Q: What is the target, and how does the starting design sit on it?

A: The target is the outer membrane lipoprotein Blc from Iodobacter, and the binder is a 70-residue minibinder. Every structure and binding outcome here comes from computation, not measurement.

Q: These are the sequences.

Target: MRIFAALLTFALSSSLYAETTANAVPSLDIERYLGRWYEIASFPMYFQRMCVADTTAEYSKQSEDKITVVNRCRKQDGSFAEANGNASVVPHSGNAKLKVSFFWPFSADYWVFGLGDEYQWALVGNPNHKYLWLLSRSQTINNQDLNDALDIAKEQGFDISKLNYTLQRDD

Starting binder: NDEEIIRAFREAIARLEELAKEDSDEEEIEKALDILLEIAKNAGGNSDVVFQFMNAVPSVIEYIEYKFDQ

Predicted starting complex, target first:
Amino acid sequence: MRIFAALLTFALSSSLYAETTANAVPSLDIERYLGRWYEIASFPMYFQRMCVADTTAEYSKQSEDKITVVNRCRKQDGSFAEANGNASVVPHSGNAKLKVSFFWPFSADYWVFGLGDEYQWALVGNPNHKYLWLLSRSQTINNQDLNDALDIAKEQGFDISKLNYTLQRDD
Amino acid sequence: NDEEIIRAFREAIARLEELAKEDSDEEEIEKALDILLEIAKNAGGNSDVVFQFMNAVPSVIEYIEYKFDQ
């Protein structure tokens, strides 16, 4: 696979709904999920080298099943870059699977694989294990929450050794 | 300079949009994506347009894989 080669090869008709449902959390309260999230860690993407610190995602409601997405990161000159997108909820997913778009007509899977009981952290990625983000309401995450999130990532098939930890200094 | 890079990104994204609308063959779409990745690799990274494209790359990759790996 030339463009991006890491894929599980066994798509088949049996029980696919059950496996898909087992991967994302069974339900997500969209209202509690809105607001700012700080990126604690993510899989490296070649283009992210413009971002040196303070990466955030901010979600706000556009309509009942549509969310405005604003991603920001601090550049080397100290100023912020900003990208604007939207997300729509996948029907019958307990709100835990979304499609996110930053340039129409393209969209990407956004699945919540893990979530702290108080919505203090979220583990987000795609079902093909190509992208992973650990998000927190705070610029830091305590060791227990970090270990819980990493355990889920491993259980879901993500290679956590690929994670880069994001510098959060918000000054 | 940044204005030339931004213009190149906008043109390449517009090309991908047309290819997706026209249901173009995989080779044309992969070629357009390779050009965008090369522009982003060489960009200074100081433009919101570059960052917008960076955030769109996963969705373009998923589209290409869905359309042509089925």

Which parts meet?

A: The binder's third helix lies across the target's strands and loops, with Phe51 against a strand patch around target Cys73 and Ala81. Its first helix meets the target loop bearing Phe103, Trp104 and Phe106, and its second meets target Phe47.

Q: What does S59P do? Binder Ser59 rests against target Phe106, Ser107 and Ala108.

A: The modelled interaction gets weaker. Proline keeps those neighbours, but binder Ala40 loses target Phe47 and binder Met54 loses target Met50. Lacking a backbone NH, proline probably strains the third helix.

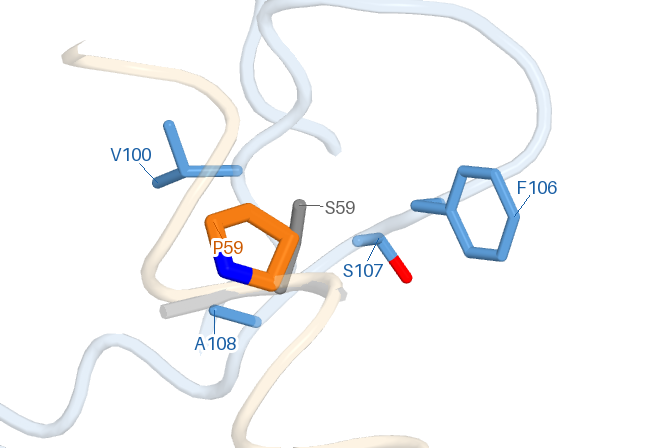
S59P beside target Phe106, Ser107 and Ala108, with the old side chain gray, the new one orange and target residues blue. Each close-up shows one of several predicted models, with close polar atoms joined by dashes; the description keeps to bonds found in a majority of the models.

Q: And E30P/F51S/S59Q/I61M? Phe51 and Ser59 sit as described, Glu30 has no steady contact, and Ile61 grazes target Lys130 and Tyr131.

A: The modelled interaction is far weaker, with no reliable placement. Losing the Phe51 ring is a plausible cause, though the mutations cannot be separated.

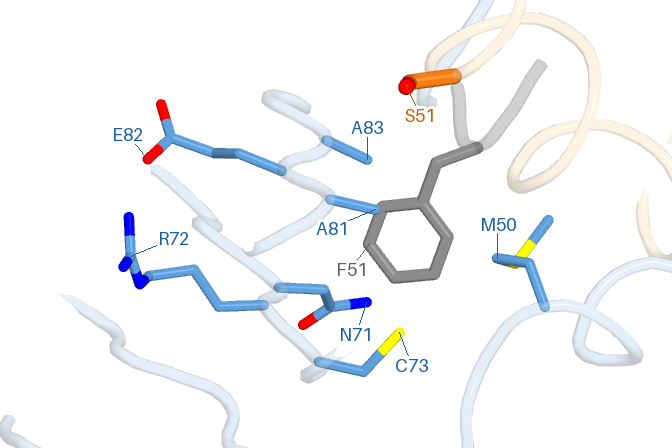
F51S with target Met50, Cys73 and Ala81.

Q: What about F51G alone? The ring touches target Met50, Cys51, Asn71 to Cys73 and Ala81 to Ala83.

A: Much weaker in the model, and the binder finds no dependable pose. Glycine leaves that patch uncovered and favors helices poorly, so Phe51 looks like an anchor.

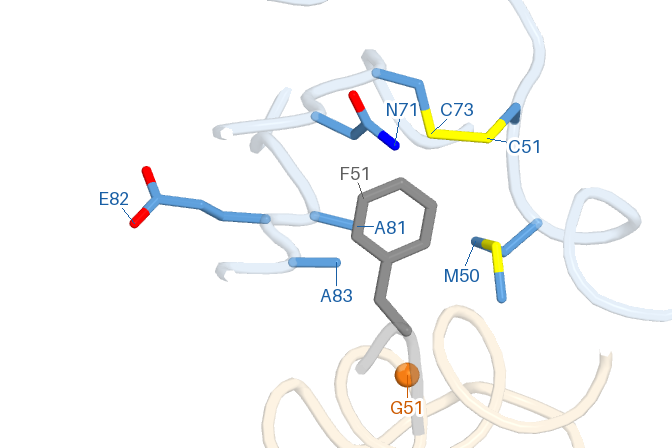
F51G with target Met50, Cys51, Cys73 and Ala81.

Q: How does A40T/E62R/Y63F/E65A fare? Ala40 touches target Phe47, and Tyr63 target Phe106. Glu62 bonds to target Asp109's backbone, close to its like charge, while Glu65 pairs with target Lys130.

A: The modelled interaction weakens sharply, leaving the pose uncertain. Removing the Lys130 salt bridge may contribute, but no mutation is isolated.

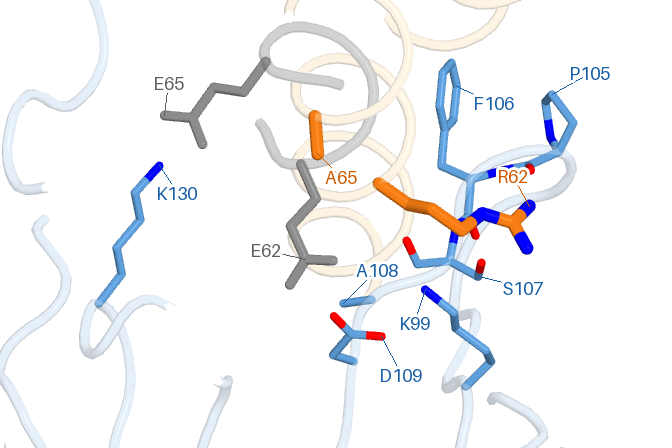
E62R/E65A laid onto the earlier pose, near target Asp109 and Lys130.

Q: Consider L37E/Q52F. Leu37 lies against target Phe47, and Gln52 hydrogen-bonds to the backbone of target Asn84 and Phe102.

A: This mutant's modelled interaction is weaker. Glu37 gains a salt bridge to target Arg49, and Phe52 meets target Phe102 and Phe103. Those gains perhaps fail to repay the lost backbone bonds, including binder Asp48's to target Glu82.

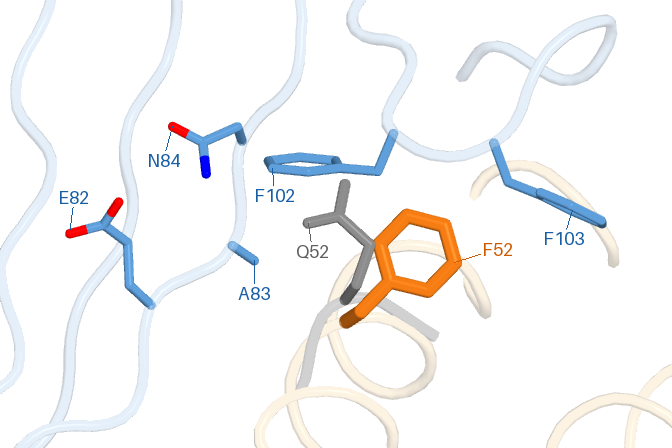
Q52F near target Asn84, Phe102 and Phe103.

Q: What happens with L37I/D48S/F51H/E62R? It replaces the residues meeting target Phe47, the Glu82 backbone, the strand patch and Asp109, respectively.

A: The modelled interaction becomes far weaker, with no trustworthy pose. Histidine is smaller and more polar than phenylalanine and may suit the patch poorly, though any of these mutations could matter.

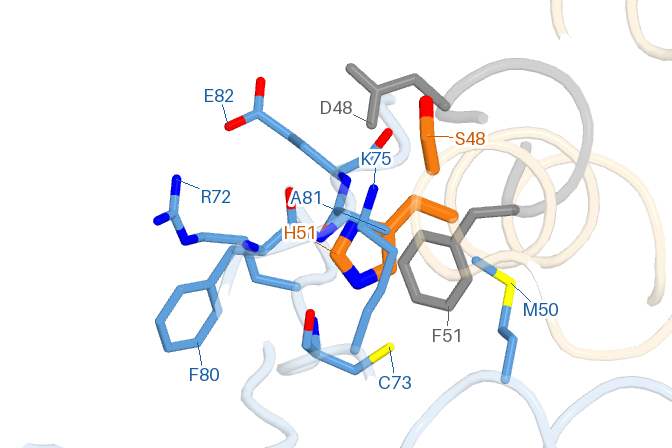
F51H/D48S laid onto the earlier pose, near target Cys73, Lys75 and Glu82.

Q: And E30V/Q52M/V60A/E62D? Glu30 lacks a steady partner, Gln52 and Glu62 bond to target backbone, and Val60 touches target Phe106.

A: It weakens the modelled interaction greatly, and placement is unresolved. Methionine cannot replace glutamine's hydrogen bonds and alanine offers less packing surface, so either might contribute.

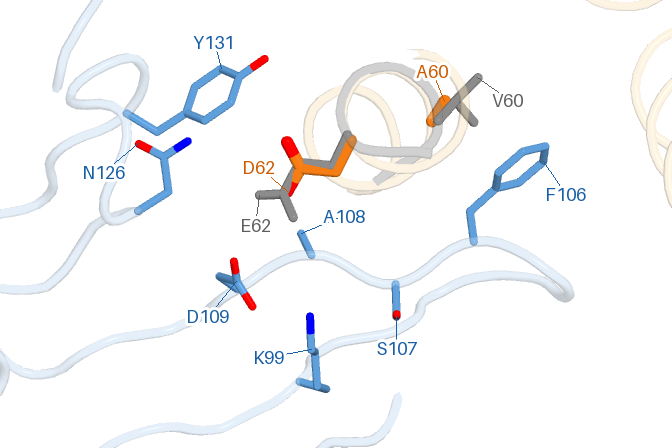
E62D/V60A near target Phe106, Ala108 and Asp109.

Q: How about E17D/V50G/N55S/V60R? Glu17 touches target Phe103, Val50 brushes target Met50, Asn55 hydrogen-bonds to target Asn71, and Val60 meets target Phe106.

A: The model gives a much weaker interaction and no settled pose. Serine may fall short of Asn71, and glycine may loosen the helix, but the cause is unclear.

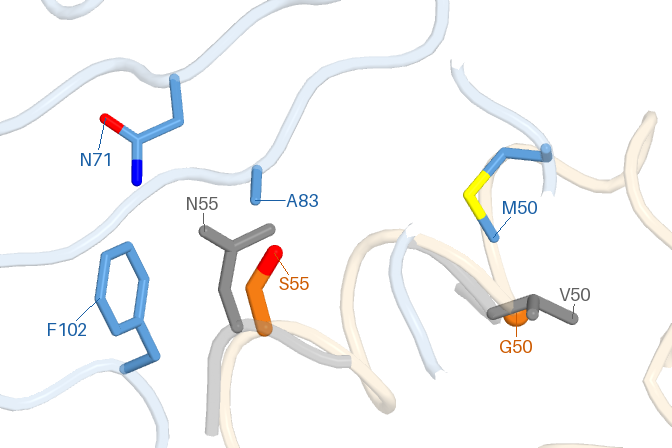
N55S/V50G near target Met50, Asn71 and Phe102.

Q: What does E17A/A56L do? Glu17 rests on target Phe103, and Ala56 on target Phe102 and Phe103.

A: The modelled interaction gets far stronger, and this mutant becomes the current lead. The pose shifts: Ala17 keeps Phe103, while Leu56 only skims Phe103 and target Phe106. Binder Asp48 trades its backbone bond for a salt bridge with target Lys75, and binder Val50 meets target Phe47 and Met50. Removing charge beside an aromatic ring may help, as may the reseating, but neither mutation earns the credit alone.

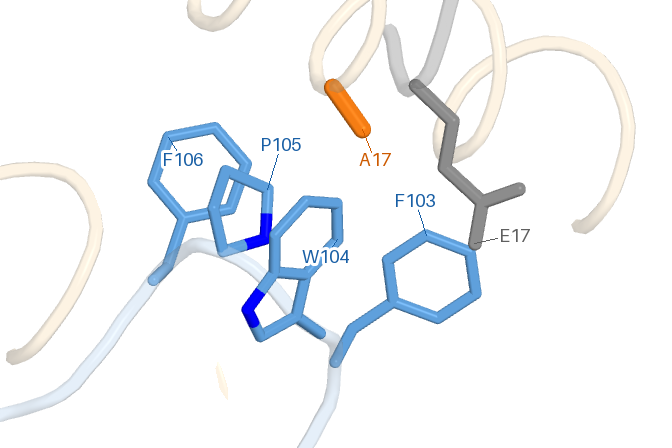
E17A beside target Phe103, Trp104 and Phe106.

Q: What about V60A on that lead? Val60 sits against target Phe106.

A: The modelled interaction is much weaker, with no reliable pose. Valine's branched, nonpolar side chain probably supplies a fit against the ring that alanine cannot.

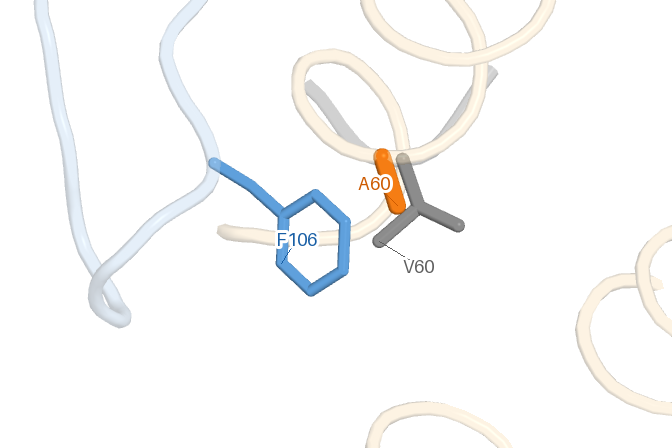
V60A beside target Phe106.

Q: And L33K? Leu33, in the second helix, has no steady target contact.

A: Far weaker, the model says. Lys33 has no steady contact either, but the first helix rearranges: binder Leu16 and Ala20 lose target Phe106, and Ala17 loses target Phe103. Leucine may support the binder's core, where a charge would be costly.

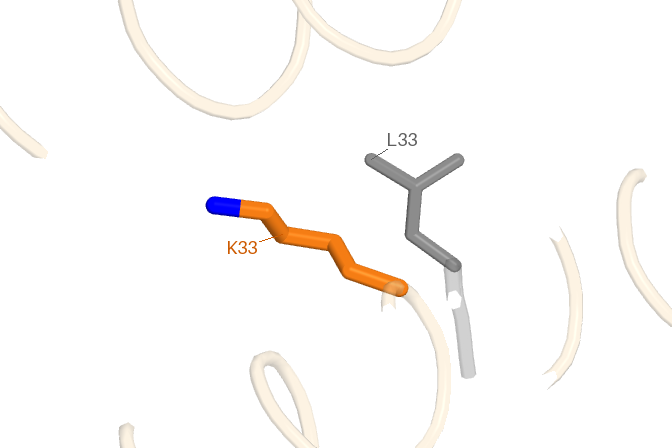
L33K with the old binder laid onto the new pose, and no target residue near enough to draw.

Q: How does A20W/P58M/E62L/D69F fare? Ala20 touches target Phe106, Pro58 target Met45 and Tyr131, and Glu62 target Lys99 and Asp109. Asp69 has no steady partner.

A: A large weakening of the modelled interaction follows, without a dependable pose. Tryptophan might crowd Phe106, and leucine cannot make Glu62's polar bonds; neither explanation is tested alone.

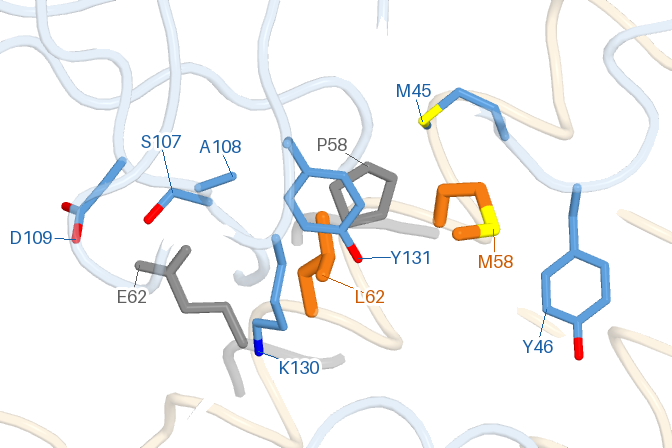
E62L/P58M laid onto the earlier pose, near target Met45, Asp109 and Tyr131.

Q: Consider L16M/E30M/V60Q/E65D. Leu16 and Val60 both meet target Phe106, Glu65 pairs with target Lys130, and Glu30 has no regular contact.

A: The modelled interaction gets far weaker, and placement is uncertain. Polar glutamine at position 60 is a suspect, given valine's apparent packing role, though shortening Glu65 could also hurt.

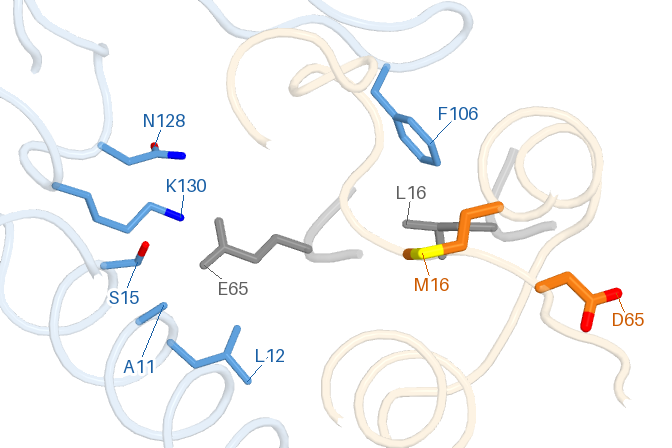
E65D/L16M laid onto the earlier pose, near target Phe106 and Lys130.

Q: What does E30D do alone? Glu30 has no steady hold on the target.

A: It makes the modelled interaction weaker. Asp30 has no steady hold either, and binder Leu56 now rests on target Phe106. The contacts don't explain the result, although aspartate generally favors helices less.

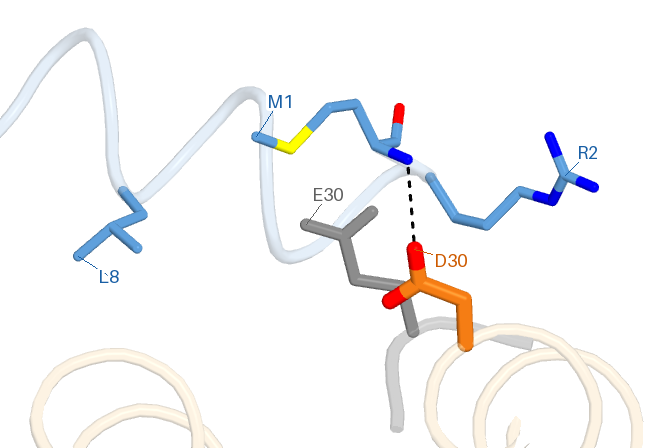
E30D near target Met1, Arg2 and Leu8.

Q: And L37Y? Leu37 lies against target Phe47.

A: The modelled interaction gets stronger, making this the current lead. Tyr37 keeps Phe47 as its partner, and its broad ring probably covers that aromatic side chain better.

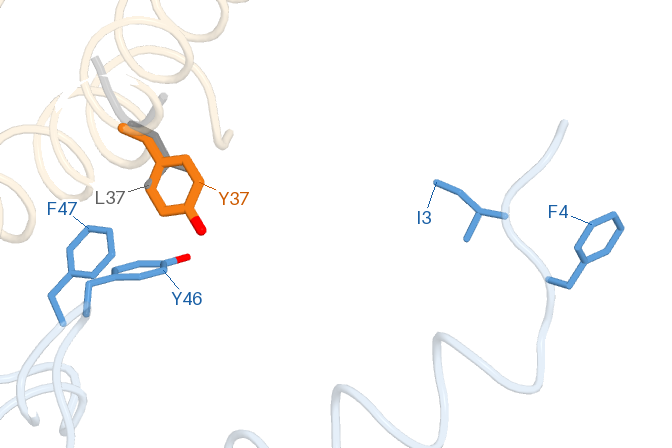
L37Y beside target Tyr46 and Phe47.

Q: What about I13L/V50Q/Q52N/E62Q? Ile13 touches target Phe103, and Val50 target Phe47 and Met50. Gln52 now just grazes target Glu82 and Ala83, while Glu62 pairs with target Lys99 but sits near Asp109's like charge.

A: The modelled interaction strengthens, and these mutations join the current lead. Leu13 keeps Phe103, Gln50 keeps Phe47, and Asn52 bonds to Glu82's backbone. Gln62 gives up the salt bridge but bonds to both the side chain and backbone of Asp109. Less repulsion and added hydrogen bonding may explain the gain, which belongs to the set.

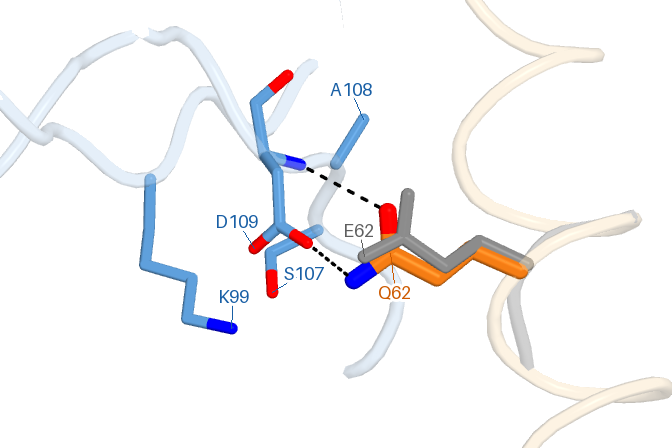
E62Q near target Lys99, Ala108 and Asp109.

Q: And K21F/Y37L/K41I/F51N? Lys21 touches target Trp104 and Pro105, Tyr37 target Tyr46 and Phe47, Lys41 target Phe47, and Phe51 the strand patch.

A: The modelled interaction turns much weaker, with no convincing pose. Losing the rings at positions 37 and 51 probably matters, consistent with the single mutations there.

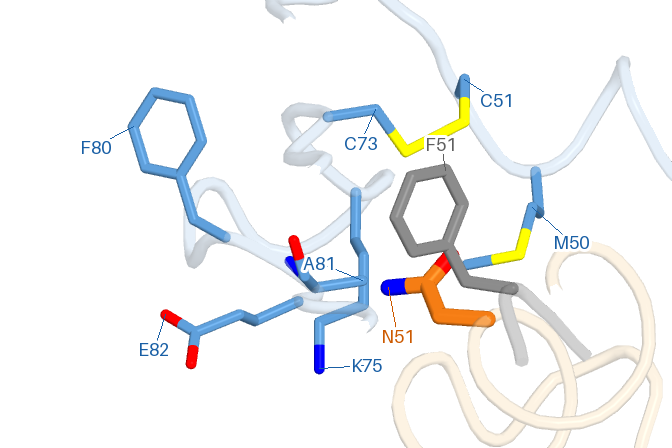
F51N laid onto the earlier pose, near target Met50, Cys73 and Ala81.

Q: Which design comes out best?

A: It carries I13L/E17A/L37Y/V50Q/Q52N/A56L/E62Q. Its modelled interaction is far stronger than the starting design's, and its interface is predicted with confidence.

Best binder: NDEEIIRAFREALARLAELAKEDSDEEEIEKALDILYEIAKNAGGNSDVQFNFMNLVPSVIQYIEYKFDQ

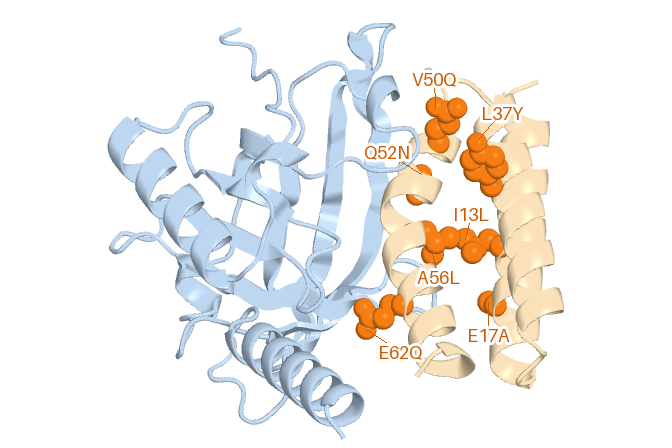
The whole final complex, target pale blue and binder pale orange, with side chains that differ from the start as orange spheres.

Q: What does this target want from a binder?

A: The predictions favor nonpolar packing at three places: Phe51 on the strand patch, Val60 against target Phe106, and an aromatic residue at position 37 against target Phe47. Single mutations support each. Binder Leu13, Leu16, Ala17 and Ala20 also line the target's aromatic loop, and the pairing of Ala17 with Leu56 is strongly favored.

Around this packing, the favored design uses polar side chains: Asp48 for target Lys75, Asn52 for the target's Glu82 backbone, Asn55 for target Asn71, neutral Gln62 for target Asp109, and Glu65 for target Lys130. Their individual contributions remain uncertain.

The predictions disfavor stripping the ring from position 51, shrinking Val60 and putting proline at 59. They also disfavor lysine at 33 and aspartate at 30, even though neither position makes steady contact with the target.